Q: How does a binder grip a mostly helical patch where exposed phenylalanines lie among acidic and basic side chains? That is the problem posed by this HMA domain-containing protein from Kriegella.

The target sequence is: MVEVYRTNIRDERQADFLVKRLQEKYPTYKINFDLEDCDNILRVEGKELSAQTEHICGILEDFGFKAIILEDIPNEVSNGIE

The starting binder, a nanobody, is: EVQLVESGGGQVETGGSLRLSCQASGSTSSIKIMAWFRQRPGKEREFVATITLENGPPTYGSSVKGRFTISRDNAKSTVYLQMNSLKPEDTAVYYCYAQLENGESWGQGTQVTVSS

Structure prediction before any mutation:
Amino acid sequence: MVEVYRTNIRDERQADFLVKRLQEKYPTYKINFDLEDCDNILRVEGKELSAQTEHICGILEDFGFKAIILEDIPNEVSNGIE
Amino acid sequence: EVQLVESGGGQVETGGSLRLSCQASGSTSSIKIMAWFRQRPGKEREFVATITLENGPPTYGSSVKGRFTISRDNAKSTVYLQMNSLKPEDTAVYYCYAQLENGESWGQGTQVTVSS
Repeated sequence: MVEVYRTNIRDERQADFLVKRLQEKYPTYKINFDLEDCDNILRVEGKELSAQTEHICGILEDFGFKAIILEDIPNEVSNGIE
Repeated sequence: EVQLVESGGGQVETGGSLRLSCQASGSTSSIKIMAWFRQRPGKEREFVATITLENGPPTYGSSVKGRFTISRDNAKSTVYLQMNSLKPEDTAVYYCYAQLENGESWGQGTQVTVSS
């Protein structure tokens, strides 16, 4: 299962710091940022992820950042909405 | 390898101020980000503040935002934590932390005690 979050993290060093913090909490998850994406994407892969969504967002907020889960609507569809 | 040495801890009354210092030595060019964490009695270690060695703004934990200020002096390889308006709840061991290109380093911690 994979969940994707939009974030306000723009610095690669901050992203690496957060990956380390998240990995300590979720050692079996695959966690990475894609800062080349305009949404500064946090990608998380693991089991039972839907149960952890609010906790993951809360961790980022505890470090002074923001994260919003991106649900089943891909960003490429937004070009058709305009 | 990076060594971190904290100083400036001590005892202060509620409403008082302290300034912590963390001096880094060794392979300091490998440091990417520095932070302060603390561990309150009977609690898990918690985040206090981060600072990058680049242009990004510092970040703070919600319990200290507006009262604590992290800053750096890159020429001295030193990071500071200015703690104002201290409360008894700020009583903790404060740890300096550095994330490196390959690994991390922690200081030994410095005790801060805020009396009522």

A: It has to cover greasy rings while accommodating the charges around them. All structures and binding effects here are inferred by computation, not observed. Numbering runs sequentially along each chain, with no antibody scheme. Each round makes replacements in the incumbent, the best binder so far.

Q: The first round makes T52V and P57A in CDR2. Thr52 rests against target Gln14, which Pro57 only grazes. Is the variant predicted to retain less affinity than the starting design?

A: No, it holds more and becomes the incumbent. Val52 touches target Arg13 as well as Gln14, while Ala57 still grazes Gln14. Trading a hydroxyl for a methyl may suit the carbon stems of those side chains, though either replacement could be responsible.

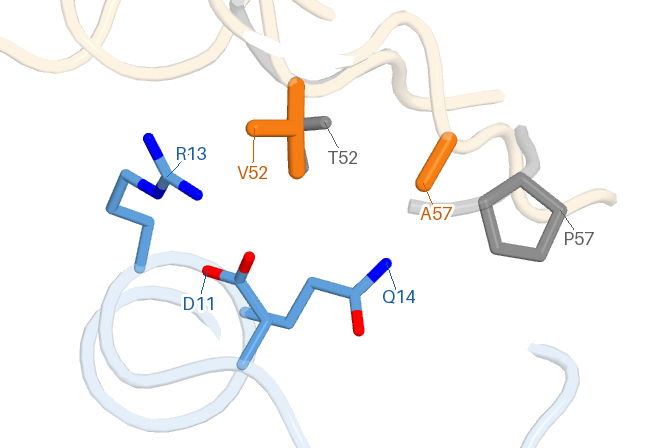
T52V and P57A near target Asp11, Arg13 and Gln14, with old side chains gray, new ones orange and target residues blue. The close-ups each come from a single predicted structure, whose polar contacts are dashed; the text counts only contacts that most of the models share.

Q: In CDR3, Gln99 lies against target Phe17. Does Q99F reduce the modelled affinity?

A: No, it raises it, and Phe99 is carried forward. The ring spans target Asp16, Phe17 and Lys20, probably helping by covering both the aromatic side chain and the lysine's hydrocarbon stem.

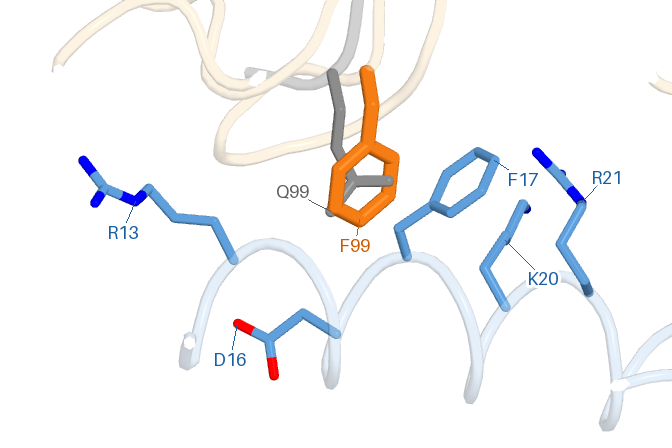
Q99F beside target Asp16, Phe17 and Lys20.

Q: Next come I33Y, T59K and F99R. Ile33 in CDR1 touches target Arg13, Gln14 and Phe17. Thr59 hydrogen-bonds to the backbone of target Phe63 and touches Phe65, while Phe99 covers Asp16, Phe17 and Lys20. What is the expected outcome?

A: Probably greatly diminished binding, with no reliable bound arrangement. Tyr33 may be too bulky, and the new positive charges may suit the aromatic patch poorly.

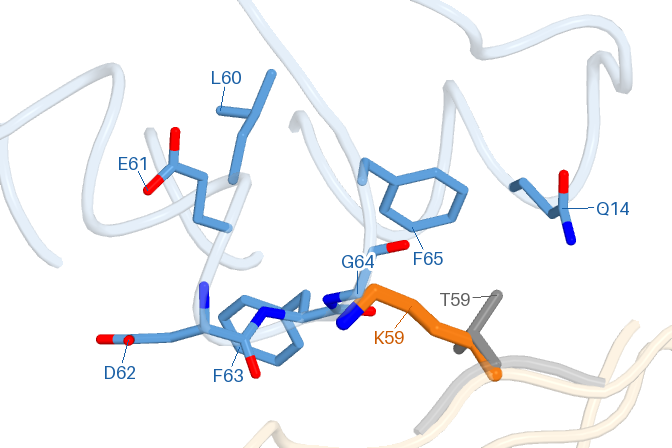
T59K overlaid on the incumbent's pose, near target Phe63, Gly64 and Phe65.

Q: Take I33D with V52W. Both existing residues touch target Arg13 and Gln14, and Ile33 also reaches Phe17. What is the predicted consequence, in brief?

A: Steep decline. The binder finds no convincing placement. A carboxylate beside target Phe17 could be costly to bury, and tryptophan may overfill valine's space.

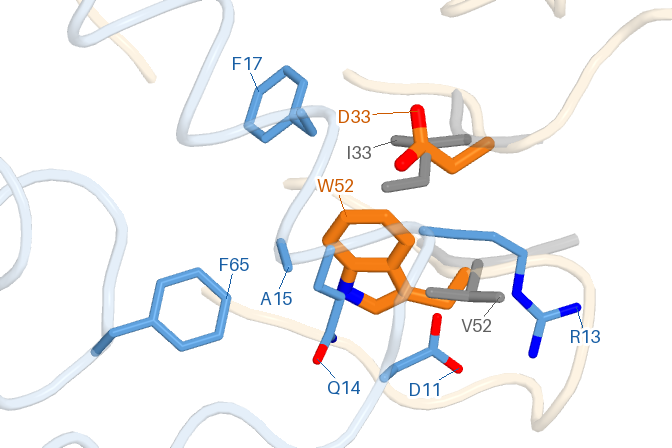
V52W and I33D overlaid on the incumbent's pose, near target Arg13, Gln14 and Phe17.

Q: Now N55D, Y97R and F99L. Asn55 brushes target Asp11 and Arg13. Tyr97 hydrogen-bonds to target Arg21 and, like Phe99, touches Phe17. Does this variant retain less predicted affinity?

A: Yes, far less, and its position is uncertain. Both rings against target Phe17 are gone, and repulsion is plausible between Arg97 and target Arg21, and between Asp55 and target Asp11.

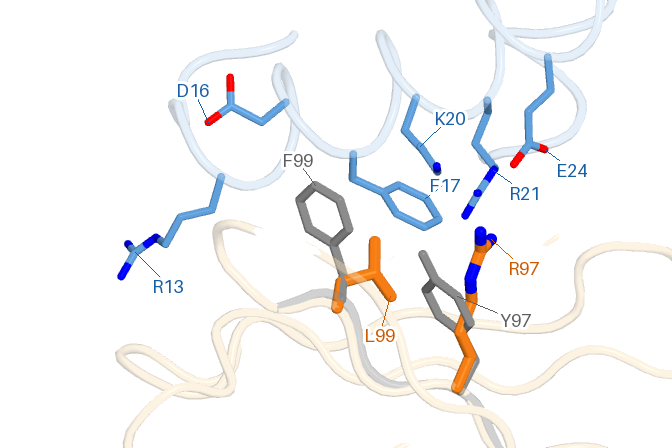
F99L and Y97R overlaid on the incumbent's pose, near target Phe17, Lys20 and Arg21.

Q: Neither Leu53 nor Glu101 keeps steady contact with the target. Do L53P and E101K reduce the computed affinity?

A: No, they leave it about as is, and the incumbent stays. The new residues also stay off the target, which probably explains the tolerance.

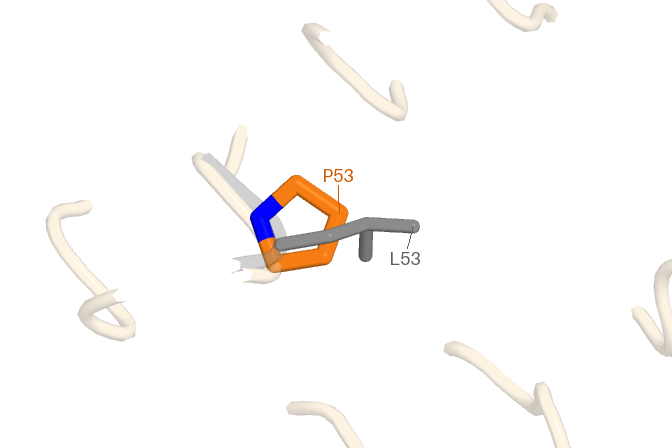
L53P, with no target residue near enough to be drawn.

Q: Consider K32Q, Y97I and F99M. Lys32 touches target Arg13 and forms a salt bridge with Asp16, while Tyr97 and Phe99 flank target Phe17. What is the expected outcome?

A: Probably diminished binding. Gln32 keeps Arg13 but loses the bridge, Ile97 has no steady contact, and Met99 no longer reaches target Lys20. Binder Ala35 now meets Phe17, but that apparently fails to offset the losses.

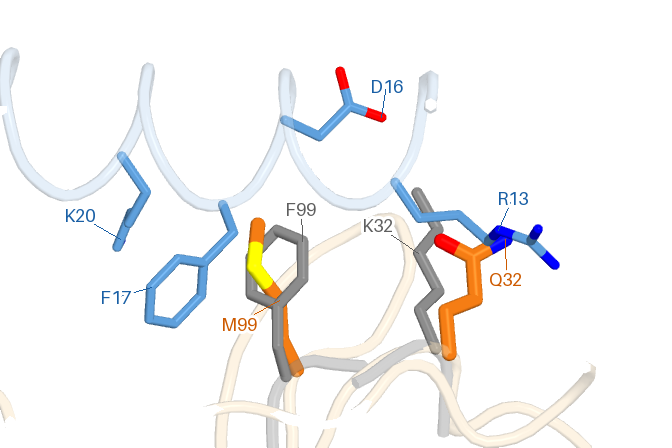
F99M and K32Q near target Arg13, Asp16, Phe17 and Lys20.

Q: Then E54R, Y97M and F99Y. Glu54 forms a salt bridge with target Arg13, Tyr97 bonds to target Arg21, and Phe99 covers Asp16, Phe17 and Lys20. The predicted consequence?

A: Decline. Tyr99 keeps those contacts and adds hydrogen bonds to target Asp16. However, Arg54 brings a like charge to Arg13, and Met97 touches Phe17 without bonding to Arg21. These costs may mask any benefit from Tyr99.

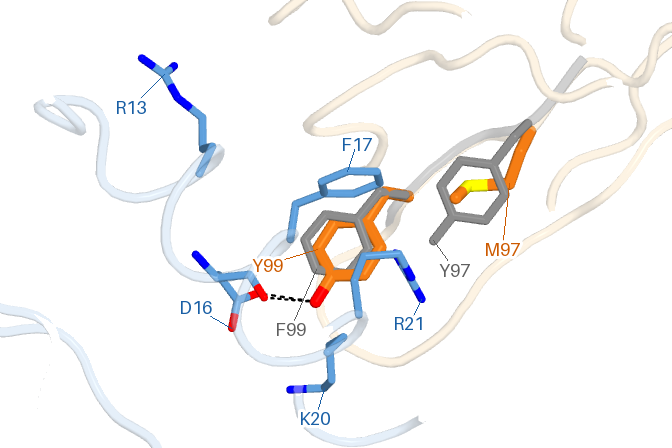
F99Y and Y97M near target Asp16, Phe17, Lys20 and Arg21.

Q: Another round combines E54R, F99N and E104D. Glu54 pairs with target Arg13, Phe99 covers the Phe17 area, and Glu104 pairs with target Arg21 near the like-charged Glu24. Is less affinity predicted?

A: Yes, much less. Asp104 preserves the glutamate's charge relationships, but Arg54 again faces Arg13, and Asn99 touches only target Lys20. Repulsion and lost ring packing are the likelier causes.

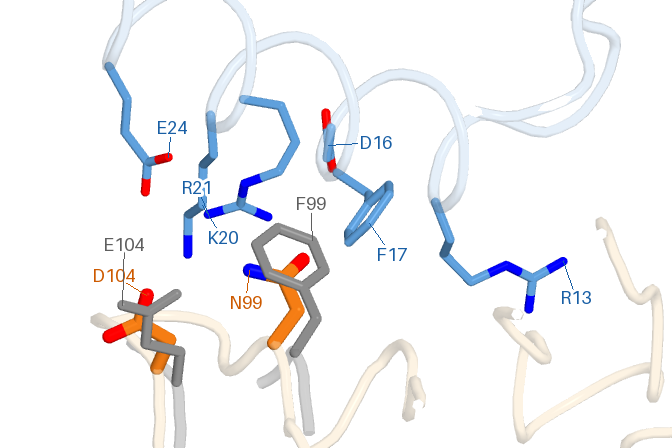
F99N and E104D near target Phe17, Lys20, Arg21 and Glu24.

Q: Val52 sits against target Arg13 and Gln14, while Glu54 and Glu104 pair with target Arg13 and Arg21 respectively. Do V52Y, E54P and E104D reduce the modelled affinity?

A: Yes, sharply, leaving no trustworthy bound structure. Tyrosine may crowd position 52, while Pro54 removes a charge partner and constrains the loop.

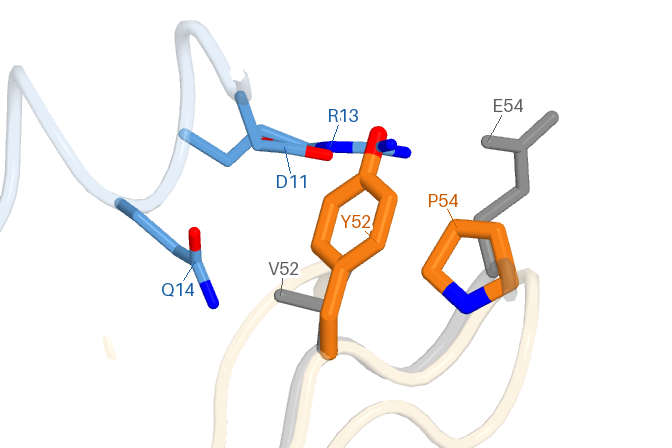
V52Y and E54P overlaid on the incumbent's pose, near target Asp11, Arg13 and Gln14.

Q: What is expected of K32Q with L100M? Lys32 touches target Arg13 and bridges to Asp16, whereas Leu100 has no lasting contact.

A: Probably unchanged binding, so the incumbent stands. Gln32 still touches Arg13, and Met100 stays clear of the target. The bridge to Asp16 seems dispensable, perhaps because water competes for those charges.

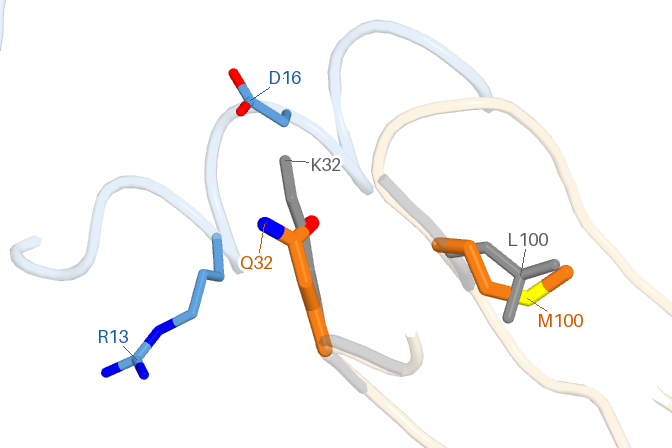
K32Q and L100M, with target Arg13 and Asp16.

Q: E54W alone replaces the glutamate that lies against target Arg13 and pairs with its charge. Briefly, what is the predicted consequence?

A: A large decline. Trp54 still lies against Arg13 but cannot form the salt bridge. This suggests that the charge matters here, in line with the E54R and E54P variants, though bulk may also contribute.

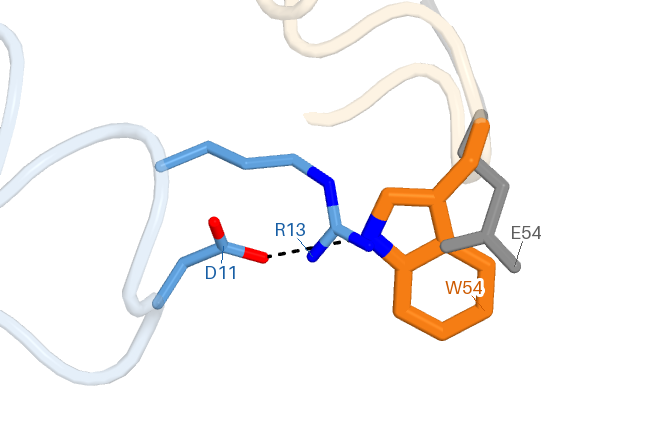
E54W beside target Asp11 and Arg13.

Q: Now K32P, Y97L and F99L. Lys32 meets target Arg13 and Asp16, and both aromatic residues meet target Phe17. Does the variant retain less computed affinity?

A: Yes, far less, with no dependable docking. Leucines may be poor substitutes for flat rings, Leu97 cannot hydrogen-bond to target Arg21, and proline could distort CDR1.

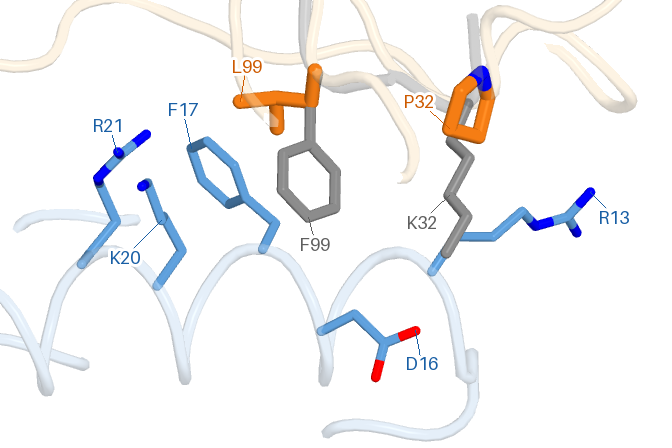
F99L and K32P overlaid on the incumbent's pose, near target Arg13, Asp16 and Phe17.

Q: Take K32Q, L53P and P58S. Lys32 contacts target Arg13 and Asp16, while Leu53 and Pro58 make no steady contact. Do these reduce the predicted affinity?

A: No, they raise it, and this becomes the incumbent. Gln32 keeps only Arg13, Pro53 and Ser58 stay off the target, and binder Thr59 gains contact with target Gly64. Relocating a proline may reshape CDR2, but the contacts explain little and no replacement is isolated.

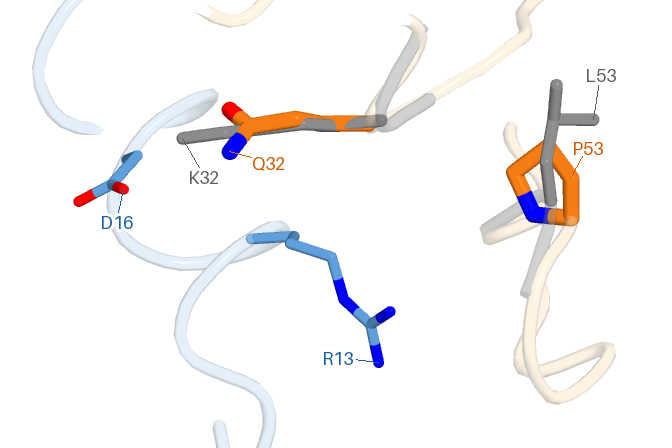
K32Q and L53P, with target Arg13 and Asp16.

Q: Next are I33L, V52M and A57S. Ile33 and Val52 share target Arg13 and Gln14, Ile33 also touches Phe17, and Ala57 skims Gln14. What is the expected outcome?

A: Probably much weaker binding, with no well-defined placement. Positions 33 and 52 remain hydrophobic, so shape may matter: both lose branching next to the backbone. Ser57 could also contribute.

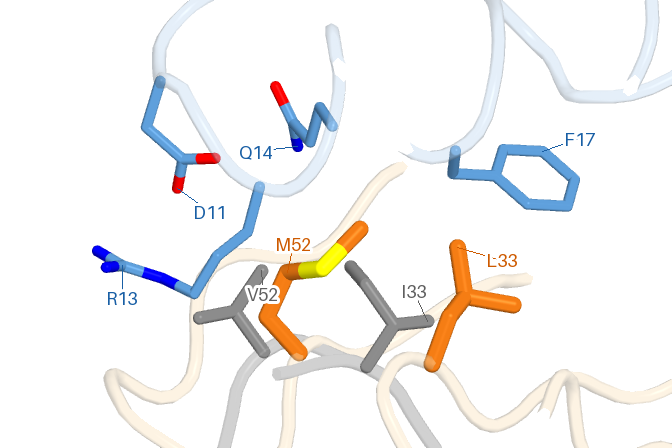
V52M and I33L near target Arg13, Gln14 and Phe17.

Q: Consider I33D, V52Y and E104W. Ile33 and Val52 hold the same contacts, and Glu104 now touches target Lys20 besides pairing with Arg21 near Glu24. The predicted consequence, in brief?

A: Severe decline, without a credible bound arrangement. Charge at 33 and bulk at 52 again look unsuitable, and Trp104 cannot supply a salt bridge.

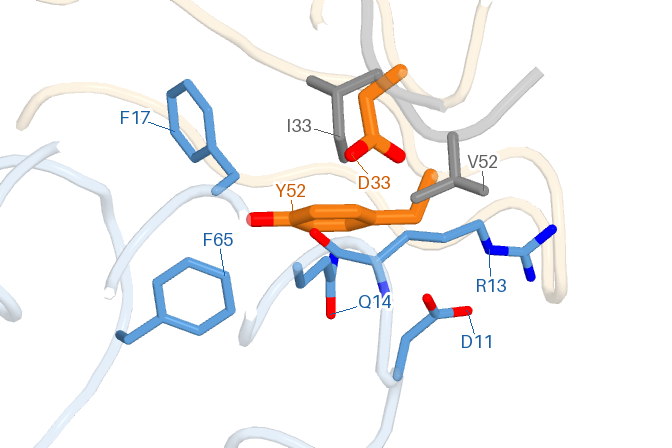
V52Y and I33D overlaid on the incumbent's pose, near target Arg13, Gln14 and Phe17.

Q: V52P alone changes the valine resting on target Arg13 and Gln14. Is the variant predicted to retain less affinity?

A: Yes, far less. Pro52 only skims target Asp11, Arg13 and Gln14. Pro53 gains Arg13 and the Ala57 backbone bonds to Gln14, but Ile33 loses Phe17, Glu54 its salt bridge, and Asn55 its hydrogen bond to Asp11. Consecutive prolines probably bend the loop out of register.

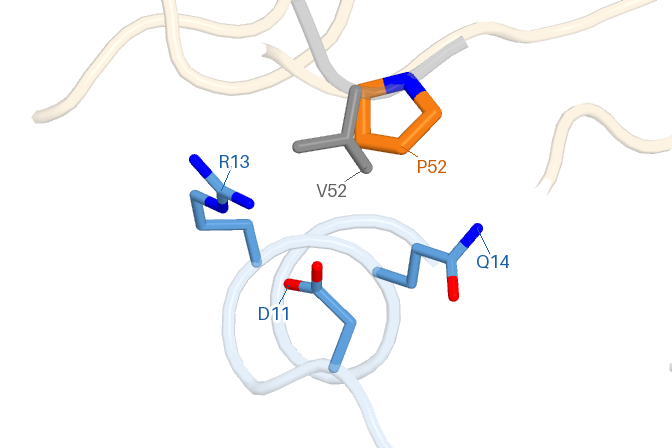
V52P near target Asp11, Arg13 and Gln14.

Q: Ala57 grazes target Gln14, and Phe99 covers target Asp16, Phe17 and Lys20. Do A57I and F99P reduce the modelled affinity?

A: Yes, they reduce it. Ile57 rests on Gln14, but Pro99 keeps only Lys20. Binder Ala35, Phe37 and Phe47 gain Phe17, while Ile33 loses Arg13, Val52 loses Gln14 and Thr59 loses target Gly64. The binder seems to shift, perhaps for lack of the ring.

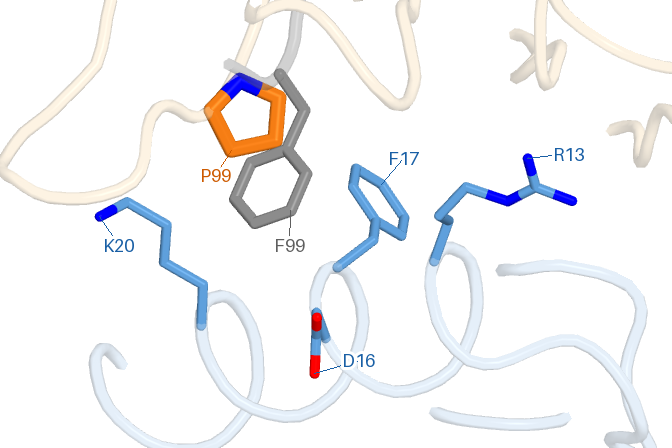
F99P near target Asp16, Phe17 and Lys20.

Q: Which design is best overall?

A: The one carrying K32Q, T52V, L53P, P57A, P58S and Q99F. Its predicted binding is far better than the starting design's, with moderate confidence in the interface.

Its sequence is: EVQLVESGGGQVETGGSLRLSCQASGSTSSIQIMAWFRQRPGKEREFVATIVPENGASTYGSSVKGRFTISRDNAKSTVYLQMNSLKPEDTAVYYCYAFLENGESWGQGTQVTVSS

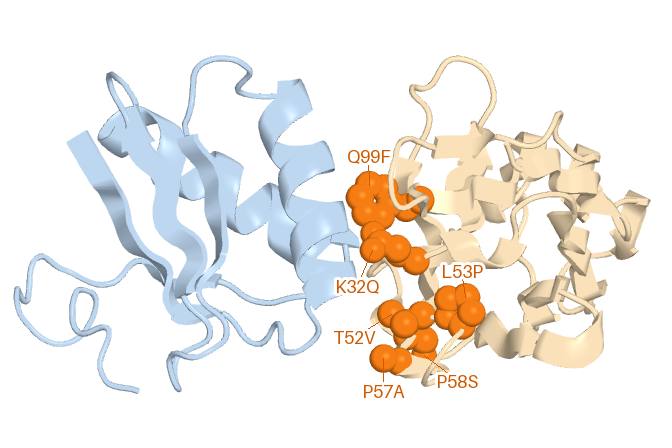
The final complex, with the target pale blue, the binder pale orange and side chains that differ from the start as orange spheres.

Q: What does this target want from a binder?

A: The predictions favor surrounding target Phe17 with Ile33, Thr50, Tyr97 and Phe99, with direct support for the ring at 99. They favor compact, branched side chains at 33 and 52 against target Arg13 and Gln14, and an acid at 54 for Arg13. Tyr97 and Glu104 provide polar partners for target Arg21, and Asn55 for Asp11. Framework Phe37 and Phe47 cover target Phe63, whose backbone bonds to Thr59, though these roles are not tested individually.

Positions 32, 53, 100 and 101 appear more forgiving. The predictions argue against proline at 52 and tryptophan at 54. Less certainly, since these changes come in combinations, they disfavor bulk at 33 or 52, charge at 33, positive side chains facing the target's arginines, and losing the rings at 97 and 99.